This text asks what makes a nanobody a better binder for RelE, the toxin half of a bacterial toxin-antitoxin pair, which halts growth by cutting messenger RNA at the ribosome. Whether each change helps or hurts binding was worked out by computer, as were the structures, and no experiment has confirmed either.

The target sequence is: MSRWRIEFDDRAAKQFRRLGVVDQKRVRSFLDDRVLQSDDPRVLGKSLSGPMAGLWRYRVGDLRIVVRIEHDVLVVYVVAIDDRSRVYR

The site on the target combines strands, helix faces and loops. It is rich in positive charge: Arg11 and Arg18 on helices, Arg57, Arg59 and Arg64 on strands, and Arg84 and Arg86 in a loop. Among these lie greasy side chains, chiefly Leu48, Met52, Leu55 and Val66, with Ala80 nearby. Asp82 and Asp83 add negative charge at a strand end.

The binder is a single antibody domain that reaches the target mainly through three loops, CDR1, CDR2 and CDR3. Residues are numbered sequentially along each chain. Each mutant is compared with the parent sequence, the best design at that point, and replaces it only if predicted to bind better.

The first parent sequence is: EVQLVESGGGLVQAGGSLRLSCVASGITYRLLFMAWYRQPPGNERDWVATILVDEPKYADSVKGRFTVSRDNAKNTLYLQMNSLEPEDTATYYCWDPLDDIWGQGTLVTVSS

Structure prediction before any mutation:
Amino acid sequence: MSRWRIEFDDRAAKQFRRLGVVDQKRVRSFLDDRVLQSDDPRVLGKSLSGPMAGLWRYRVGDLRIVVRIEHDVLVVYVVAIDDRSRVYR
Amino acid sequence: EVQLVESGGGLVQAGGSLRLSCVASGITYRLLFMAWYRQPPGNERDWVATILVDEPKYADSVKGRFTVSRDNAKNTLYLQMNSLEPEDTATYYCWDPLDDIWGQGTLVTVSS
């Protein structure tokens, strides 16, 4: 049984609240139904490199969710949410 | 398709200043998670600065001399470089780590 928890940095929480309702639902569903249900939340994302080593990125549609995964305390800490909506559509 | 285009490079005397720009196109940014790297001649790319949301971080070699900033309305990342030294000579790149996109680079040459 996974005991992972999701926590949000204050800035990430502000970014989340600025999303439209559909995007908010997509993010919560991904976190609650995929990340929290995973034995290892790292398998759902991509490890970032260089000065961002130790961070992971999830893709949810046009959104990018950047997290720090703290395995010792079983926390997925959301650092930022970046909206990459395409301009030409 | 996301494209990053750097500009503002050139030749400058030691002690001088330059301001680099990186314009992003093809997306609407609500948030920038961006970095500046540089590649000195004959060397690997080195990290210079990162901006995470609104929090900048800098490599020790440039701290206090370089300032990164962002203008989300223009989808533009800036690097203000002051007190330039010959060791700052490099091609400067902006990088989007979330989609692994690099710009073409802009050459900065600092002469003594």
């Amino acid at each position: 049984m996974s005991r992972w928890r999701i926590e949000f940095d204050d800035r990430a929480a502000k970014q989340f609240r600025r999303l439209g309702v559909v995007d908010q639902k997509r993010v919560r569903s991904f976190l609650d139904d995929r990340v929290l249900q995973s034995d290892d939340p790292r398998v759902l994302g991509k490890s970032l490199s260089g000065p961002m080593a130790g961070l992971w990125r999830y893709r949810v549609g046009d959104l990018r969710i950047v997290v720090r995964i703290e395995h010792d305390v079983l926390v997925v800490y959301v650092v930022a949410i970046d909206d990459r909506s395409r301009v030409y559509r | 398709e996301v494209q990053l285009v750097e500009s503002g490079g050139g030749l400058v005397q030691a002690g001088g200043s330059l301001r680099l720009s990186c314009v992003a196109s093809g997306i609407t940014y609500r948030l920038l998670f961006m970095a500046w790297y540089r590649q000195p001649p004959g060397n690997e790319r080195d990290w210079v600065a990162t901006i995470l949301v609104d929090e900048p971080k800098y490599a020790d070699s440039v701290k206090g001399r370089f300032t990164v900033s962002r203008d989300n309305a223009k989808n533009t990342l800036y690097l203000q470089m002051n007190s330039l030294e010959p060791e700052d000579t490099a091609t400067y790149y902006c990088w989007d780590p979330l989609d692994d996109i690099w710009g073409q680079g802009t050459l900065v040459t600092v002469s003594s």

### Mutant 1: L98N with D99Y

Can you tell me whether L98N plus D99Y improves or worsens binding to the target? Both substitutions are in CDR3. In the parent sequence, Leu98 packs against the target's Leu48, Arg57, Arg64, Val66, Asp82 and Arg84, and its backbone hydrogen-bonds to Arg57. Asp99 forms salt bridges with the target's Arg59, Arg64 and Arg84.

Prediction: they worsen it, by a wide margin, and the parent sequence stays. The model finds no dependable placement for this mutant, so there are no new contacts to read. A likely reason is the joint loss of a greasy side chain and a negative charge, but the pair cannot show which matters more.

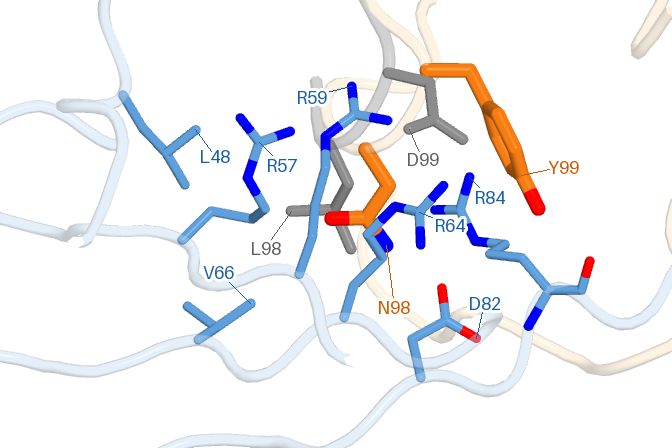
L98N and D99Y laid onto the earlier design's pose, with the old side chains gray, the new ones orange and target residues including Arg57, Arg64 and Arg84 blue. In every panel, a dashed line is a polar contact in that particular model; only those that persist from model to model count as bonds in the text.

### Mutant 2: Y29H with T50D

I'm planning to introduce Y29H and T50D. What happens to binding? Tyr29, in CDR1, packs against the target's Arg84. Thr50, in CDR2, packs against the target's Met52.

Prediction: binding decreases sharply, and the parent sequence is kept. Again the modelled complex is too uncertain to yield contacts. One plausible factor is that T50D sets a charge beside greasy Met52, but the substitutions arrive together and neither can be blamed alone.

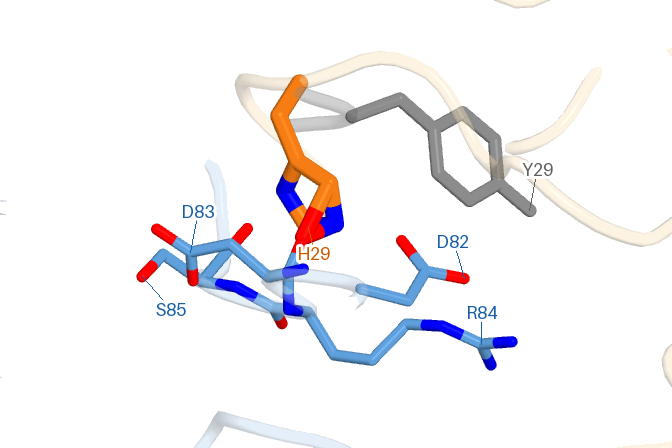
Y29H in close-up, with the target's Asp82, Asp83, Arg84 and Ser85.

### Mutant 3: V53I

Does the V53I mutant retain less affinity for the target than the parent sequence? Val53, in CDR2, makes only slight contact with the target's Arg11, Gln15 and Ala80.

Prediction: no, it retains about the same, so the parent sequence is unchanged. Ile53 also makes only slight contact, now with Arg11 and Val79. Exchanging one greasy, branched side chain for a similar one probably changes too little to matter.

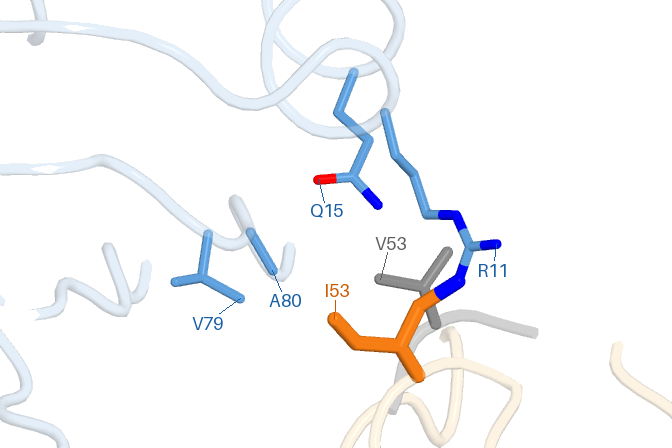
V53I in close-up, with the target's Arg11, Gln15, Val79 and Ala80.

### Mutant 4: L32Q with V53L

Would L32Q plus V53L be a step backward for this binder? Leu32, in CDR1, merely grazes the target's Asp82. Val53 is still the lightly touching CDR2 residue of the previous question.

Prediction: no, a step forward, and this mutant becomes the new parent sequence. Gln32 hydrogen-bonds to the target's Gln15 and to the backbone of Ile81. Leu53 packs against Arg11, and its backbone hydrogen-bonds to the same residue. Elsewhere, the binder's Glu1 gains a salt bridge with Arg86. A polar side chain at 32 probably suits its polar surroundings better than leucine does, though the gain belongs to the pair.

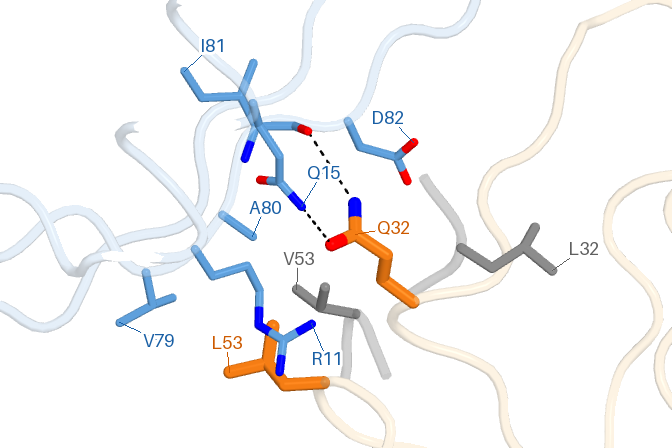
L32Q and V53L in close-up, with the target's Arg11, Gln15, Val79, Ala80, Ile81 and Asp82.

### Mutant 5: F33S

Can you tell me whether F33S improves or worsens binding to the target? Phe33, in CDR1, packs against the target's Met52, Val66 and Ala80.

Prediction: it worsens it, and the parent sequence stays. Ser33 does form hydrogen bonds to Asp82, through both side chain and backbone. In exchange the greasy packing goes, along with Glu1's salt bridge to Arg86, Ile27's packing on Arg84 and Gln32's bond to Gln15. Serine is probably too small and polar to replace phenylalanine against a greasy patch.

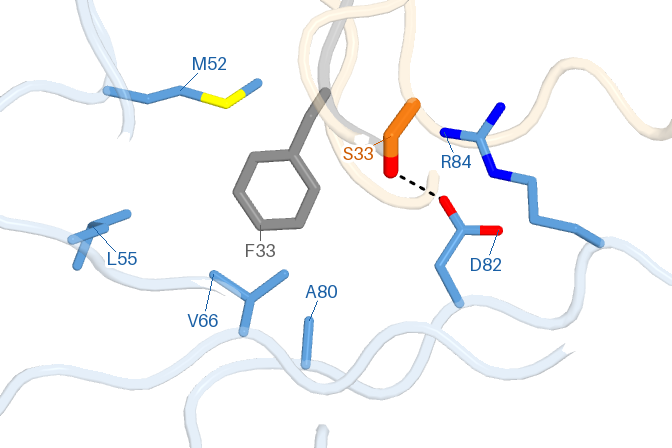
F33S in close-up, with target residues including Met52, Leu55, Val66, Ala80 and Asp82.

### Mutant 6: D99S

I'm planning to introduce D99S. What happens to binding? Asp99, in CDR3, holds salt bridges to the target's Arg59, Arg64 and Arg84.

Prediction: binding decreases by a large amount, and the parent sequence is retained. No reliable pose emerges, so Ser99 has no contacts to report. Serine carries no charge, and the likely cost is the loss of attraction to the cluster of arginines.

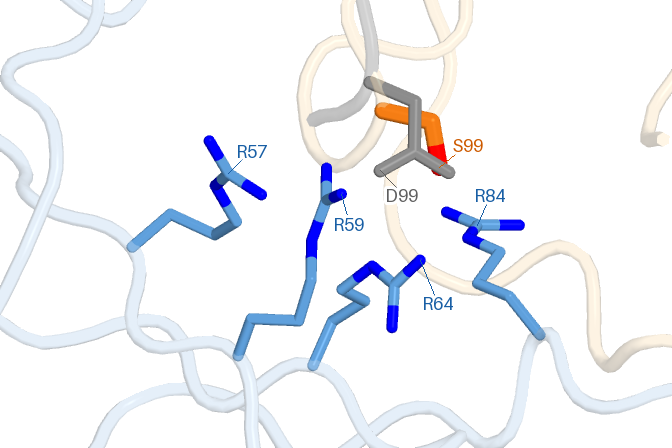
D99S in close-up, with the target's Arg57, Arg59, Arg64 and Arg84.

### Mutant 7: R30H

Does the R30H mutant retain less affinity for the target than the parent sequence? Arg30, in CDR1, sits close to the target's Arg18, a residue of like charge.

Prediction: no, it retains about the same, and the parent sequence carries on. His30 only brushes against Asp82. Relieving the repulsion might be expected to help, yet no gain is predicted, and the contacts do not settle why.

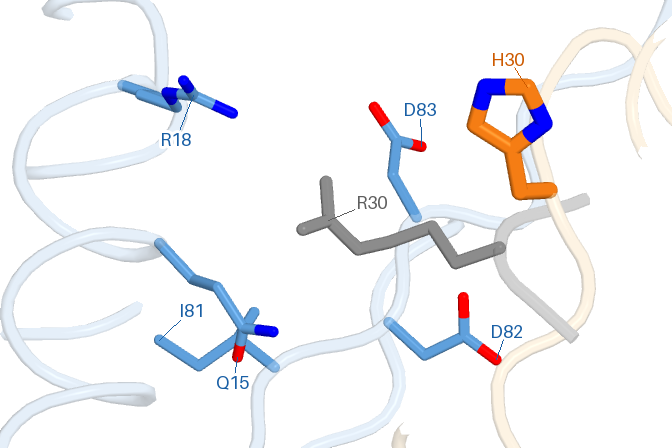
R30H in close-up, with the target's Gln15, Arg18, Ile81, Asp82 and Asp83.

### Mutant 8: Y29F with D99L

Would Y29F plus D99L be a step backward for this binder? Tyr29 packs against the target's Arg84. Asp99 makes its salt bridges with Arg59, Arg64 and Arg84.

Prediction: yes, binding worsens greatly, and the parent sequence stands. The model does not settle on a trustworthy pose. Leucine cannot offer the arginines a negative charge, and D99S alone is also predicted to be very damaging, so the change at 99 is a likely contributor. The share owed to Y29F remains unknown.

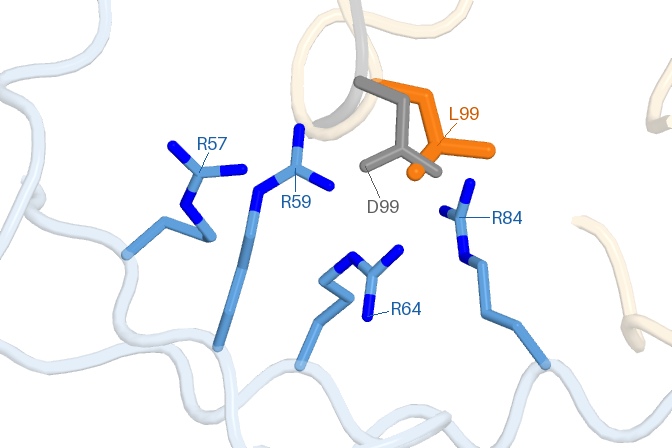
D99L laid onto the earlier design's pose, with the target's Arg57, Arg59, Arg64 and Arg84.

### Mutant 9: L98W

Can you tell me whether L98W improves or worsens binding to the target? Leu98 packs against the target's Leu48, Arg57, Val66, Asp82 and Arg84, and its backbone hydrogen-bonds to Arg57.

Prediction: it worsens it, by a wide margin, and the parent sequence remains. No dependable pose is found. Tryptophan is greasy too, but much larger than leucine, so size is the probable problem.

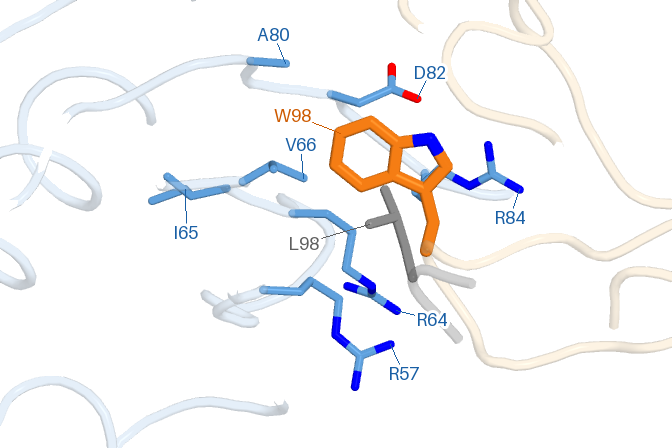
L98W in close-up, with target residues including Arg57, Arg64, Val66, Asp82 and Arg84.

### Mutant 10: Y29S

I'm planning to introduce Y29S. What happens to binding? Tyr29, in CDR1, packs against the target's Arg84.

Prediction: binding increases, and this mutant becomes the parent sequence. Ser29 hydrogen-bonds to the target's Asp82, while Glu1 loses its salt bridge with Arg86. A small polar side chain probably suits this spot beside an acidic residue, and the large aromatic ring seems dispensable.

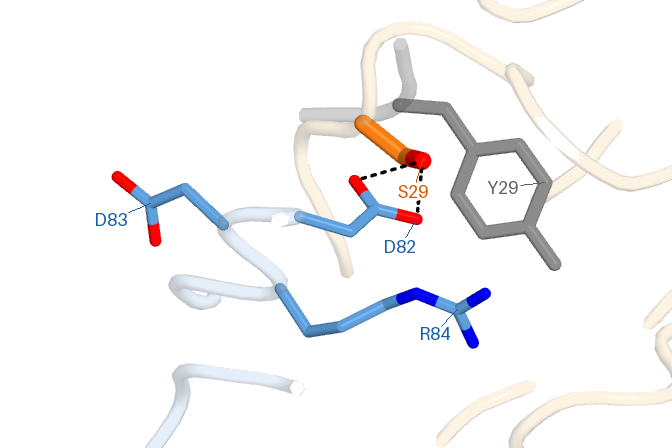
Y29S in close-up, with the target's Asp82, Asp83 and Arg84.

### Mutant 11: L98Q

Does the L98Q mutant retain less affinity for the target than the parent sequence? Leu98 packs against the target's Leu48, Arg64, Val66, Asp82 and Arg84, with its backbone bonded to Arg57.

Prediction: yes, it retains far less, and the parent sequence is kept. Gln98 keeps the backbone bond to Arg57, packs on that residue and hydrogen-bonds to Asp82. Its packing on Leu48 and Val66 is gone, as is the salt bridge between the binder's Asp100 and the target's Lys46. New polar contacts probably do not repay the lost greasy ones.

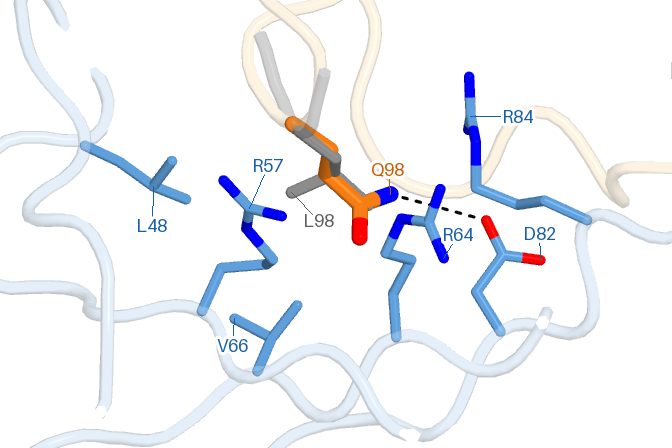
L98Q in close-up, with the target's Leu48, Arg57, Arg64, Val66, Asp82 and Arg84.

### Mutant 12: D96Q

Would D96Q be a step backward for this binder? Asp96, in CDR3, forms a salt bridge with the target's Arg84.

Prediction: yes, binding worsens by a large amount, and the parent sequence holds. Gln96 makes only faint contact with Asp82. Leu98 no longer packs on Arg84, and Asp100 loses Lys46. Glutamine is polar but uncharged, so the missing attraction to Arg84 is the likely cause.

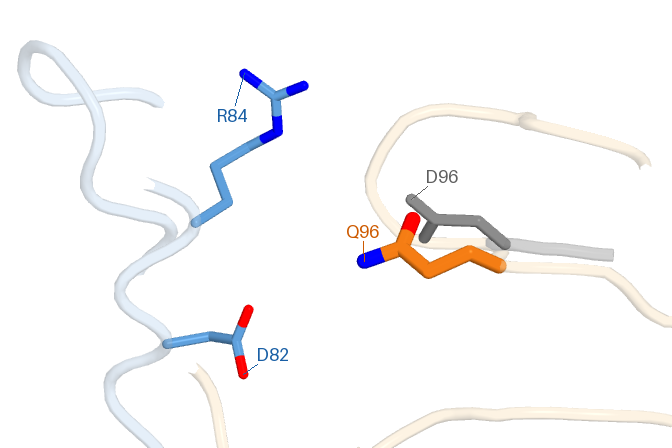
D96Q in close-up, with the target's Asp82 and Arg84.

### Mutant 13: F33N

Can you tell me whether F33N improves or worsens binding to the target? Phe33 packs against the target's Met52, Val66 and Ala80.

Prediction: it worsens it, and the parent sequence is unchanged. Asn33 hydrogen-bonds to Asp82, but the greasy packing at 33 disappears. Other contacts reshuffle: Glu55 gains a salt bridge with Arg11 as Asp54 loses one, and both Ser29's bond to Asp82 and Gln32's bond to the Ile81 backbone are lost. As with serine, a polar side chain is probably a poor match for this patch.

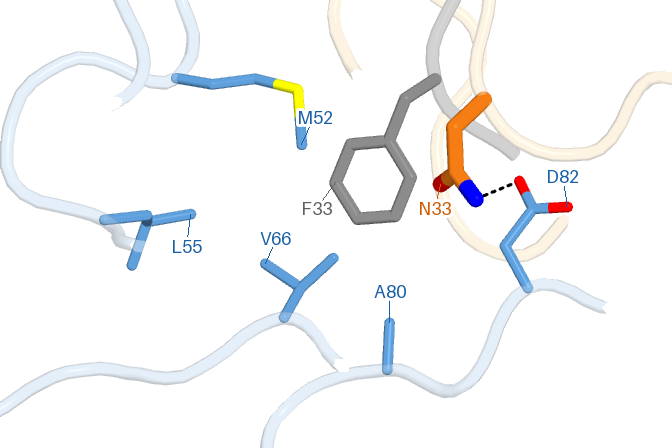
F33N in close-up, with the target's Met52, Leu55, Val66, Ala80 and Asp82.

### Mutant 14: L98S

I'm planning to introduce L98S. What happens to binding? Leu98 still packs against Leu48, Arg64, Val66, Asp82 and Arg84 of the target, and its backbone still bonds to Arg57.

Prediction: binding decreases severely, and the parent sequence stays. The modelled pose is too uncertain to give contacts for Ser98. Serine is small and polar, so it probably cannot supply the packing that leucine does.

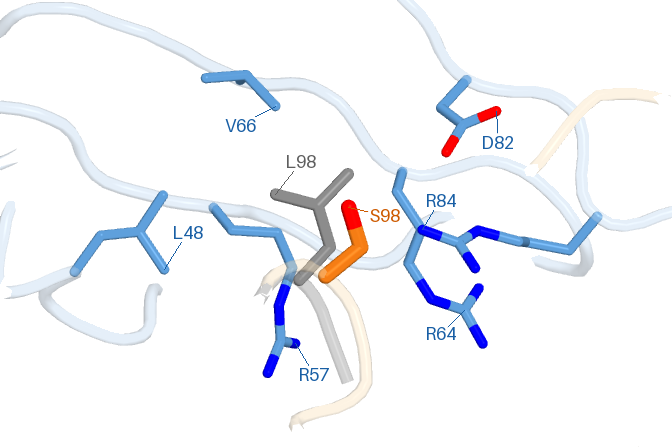
L98S in close-up, with the target's Leu48, Arg57, Arg64, Val66, Asp82 and Arg84.

### Mutant 15: R30Q

Does the R30Q mutant retain less affinity for the target than the parent sequence? Arg30 still lies near the target's like-charged Arg18.

Prediction: no, it retains about the same, and the parent sequence continues. Gln30 lightly touches Gln15, Ile81, Asp82 and Asp83. As with histidine, removing the like charge brings no predicted gain, and the contacts do not say why.

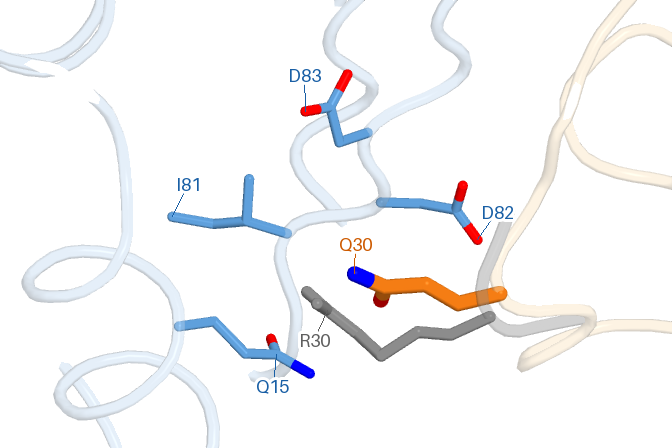
R30Q in close-up, with the target's Gln15, Ile81, Asp82 and Asp83.

### Mutant 16: L53G

Would L53G be a step backward for this binder? Leu53, in CDR2, packs against the target's Arg11.

Prediction: yes, binding worsens, and the parent sequence is retained. Gly53 scarcely meets Arg11. Ile27's packing on Arg84, Ser29's bond to Asp82 and Asp54's salt bridge with Arg11 also vanish. Glycine has no side chain to pack with, which is the simplest explanation.

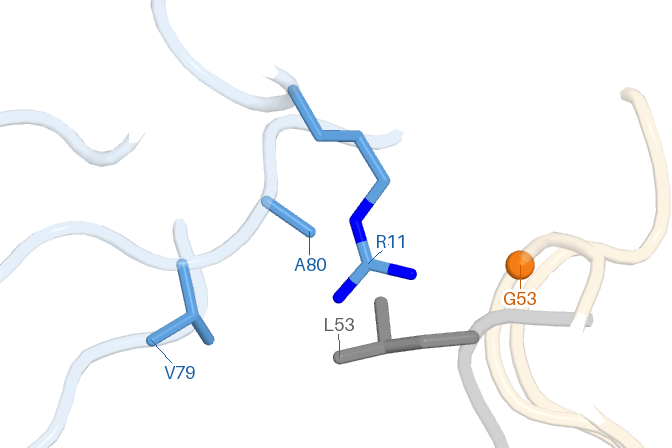
L53G in close-up, with the target's Arg11, Val79 and Ala80.

### Mutant 17: P97A

Can you tell me whether P97A improves or worsens binding to the target? Pro97, in CDR3, packs against the target's Met52.

Prediction: it improves it, and this mutant becomes the parent sequence. Ala97 still packs on Met52, so the contact at 97 does not explain the gain. Changes appear in CDR1 instead: Thr28 hydrogen-bonds to the Asp83 backbone, Arg30 packs on Asp82 and Phe33 reaches Leu55, while Gln32 loses its bond to the Ile81 backbone. How the substitution leads to these shifts is unclear.

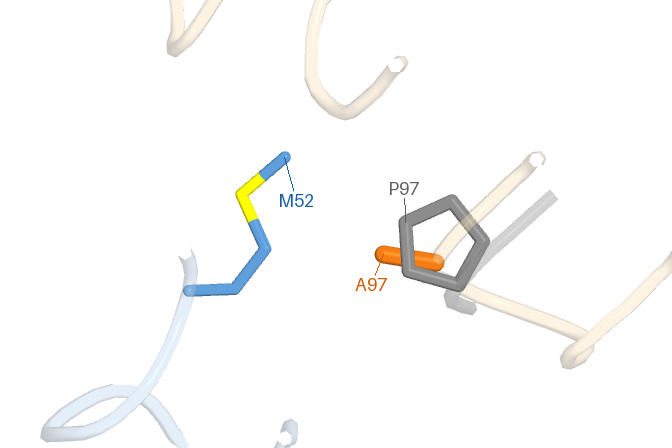
P97A in close-up, with the target's Met52.

### Mutant 18: T28S with F33S

I'm planning to introduce T28S and F33S. What happens to binding? Thr28, in CDR1, hydrogen-bonds through its side chain to the backbones of the target's Asp83 and Ser85, and backbone to backbone with Ser85. Phe33 packs against Met52, Leu55, Val66 and Ala80.

Prediction: binding decreases, and the parent sequence stands. Ser28 keeps only the backbone pairing with Ser85, and Ser33 touches only Met52. Gln32 regains its bond to the Ile81 backbone, but Arg30 loses its own bond there. The reduced greasy packing at 33 fits the earlier F33S result; the effect of T28S cannot be separated.

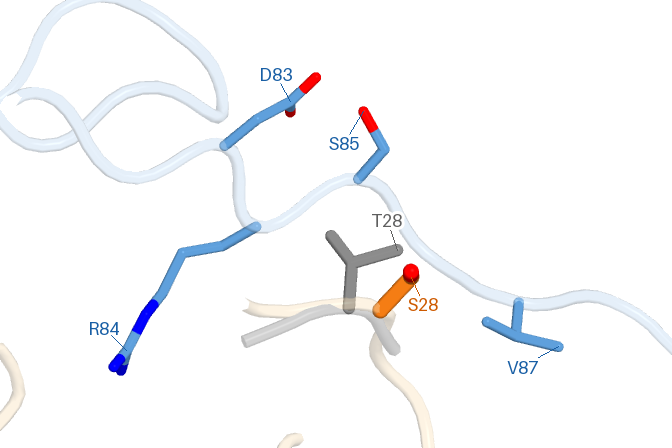
T28S in close-up, with the target's Asp83, Arg84, Ser85 and Val87.

### The best design and its lessons

The best design overall carries Y29S, L32Q, V53L and P97A, and is predicted to bind far better than the starting sequence: EVQLVESGGGLVQAGGSLRLSCVASGITSRLQFMAWYRQPPGNERDWVATILLDEPKYADSVKGRFTVSRDNAKNTLYLQMNSLEPEDTATYYCWDALDDIWGQGTLVTVSS

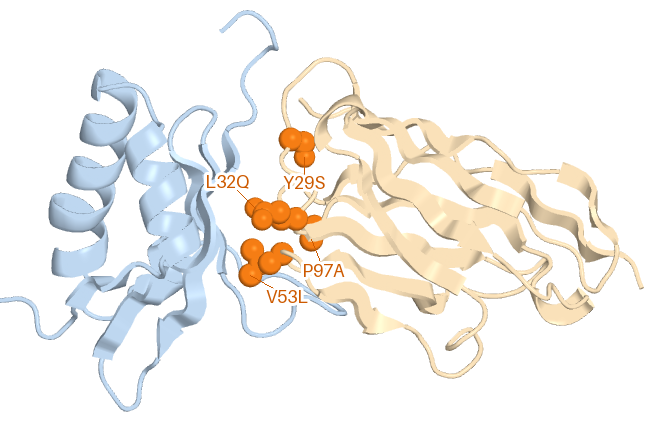
The whole final complex, with the target pale blue, the binder pale orange and the side chains that differ from the start shown as orange spheres.

What does this target want from a binder? The predictions favor negative charge in CDR3 facing the arginines. Asp96 pairs with Arg84, and Asp99 with Arg57, Arg59, Arg64 and Arg84. Uncharged replacements at either position are best avoided.

Between those acids, position 98 favors leucine. Serine and glutamine are too polar, tryptophan is probably too large, and asparagine failed only alongside another change. Position 33 favors a large greasy side chain such as phenylalanine against Met52, Leu55, Val66 and Ala80; hydrogen bonds to Asp82 do not make up for losing it.

Position 53 favors leucine over glycine, for packing on Arg11. Valine and isoleucine look equivalent there, and leucine's advantage over them is less certain because it arrived with L32Q. Glutamine at 32 is promising for the same reason, and with the same doubt.

Position 29 favors serine over tyrosine, although serine's bond to Asp82 is absent from the final model. Position 97 favors alanine over proline, for reasons the contacts leave open. Position 30 tolerates arginine, histidine or glutamine. Positions 28 and 50 were changed only in company, so they offer no firm rule.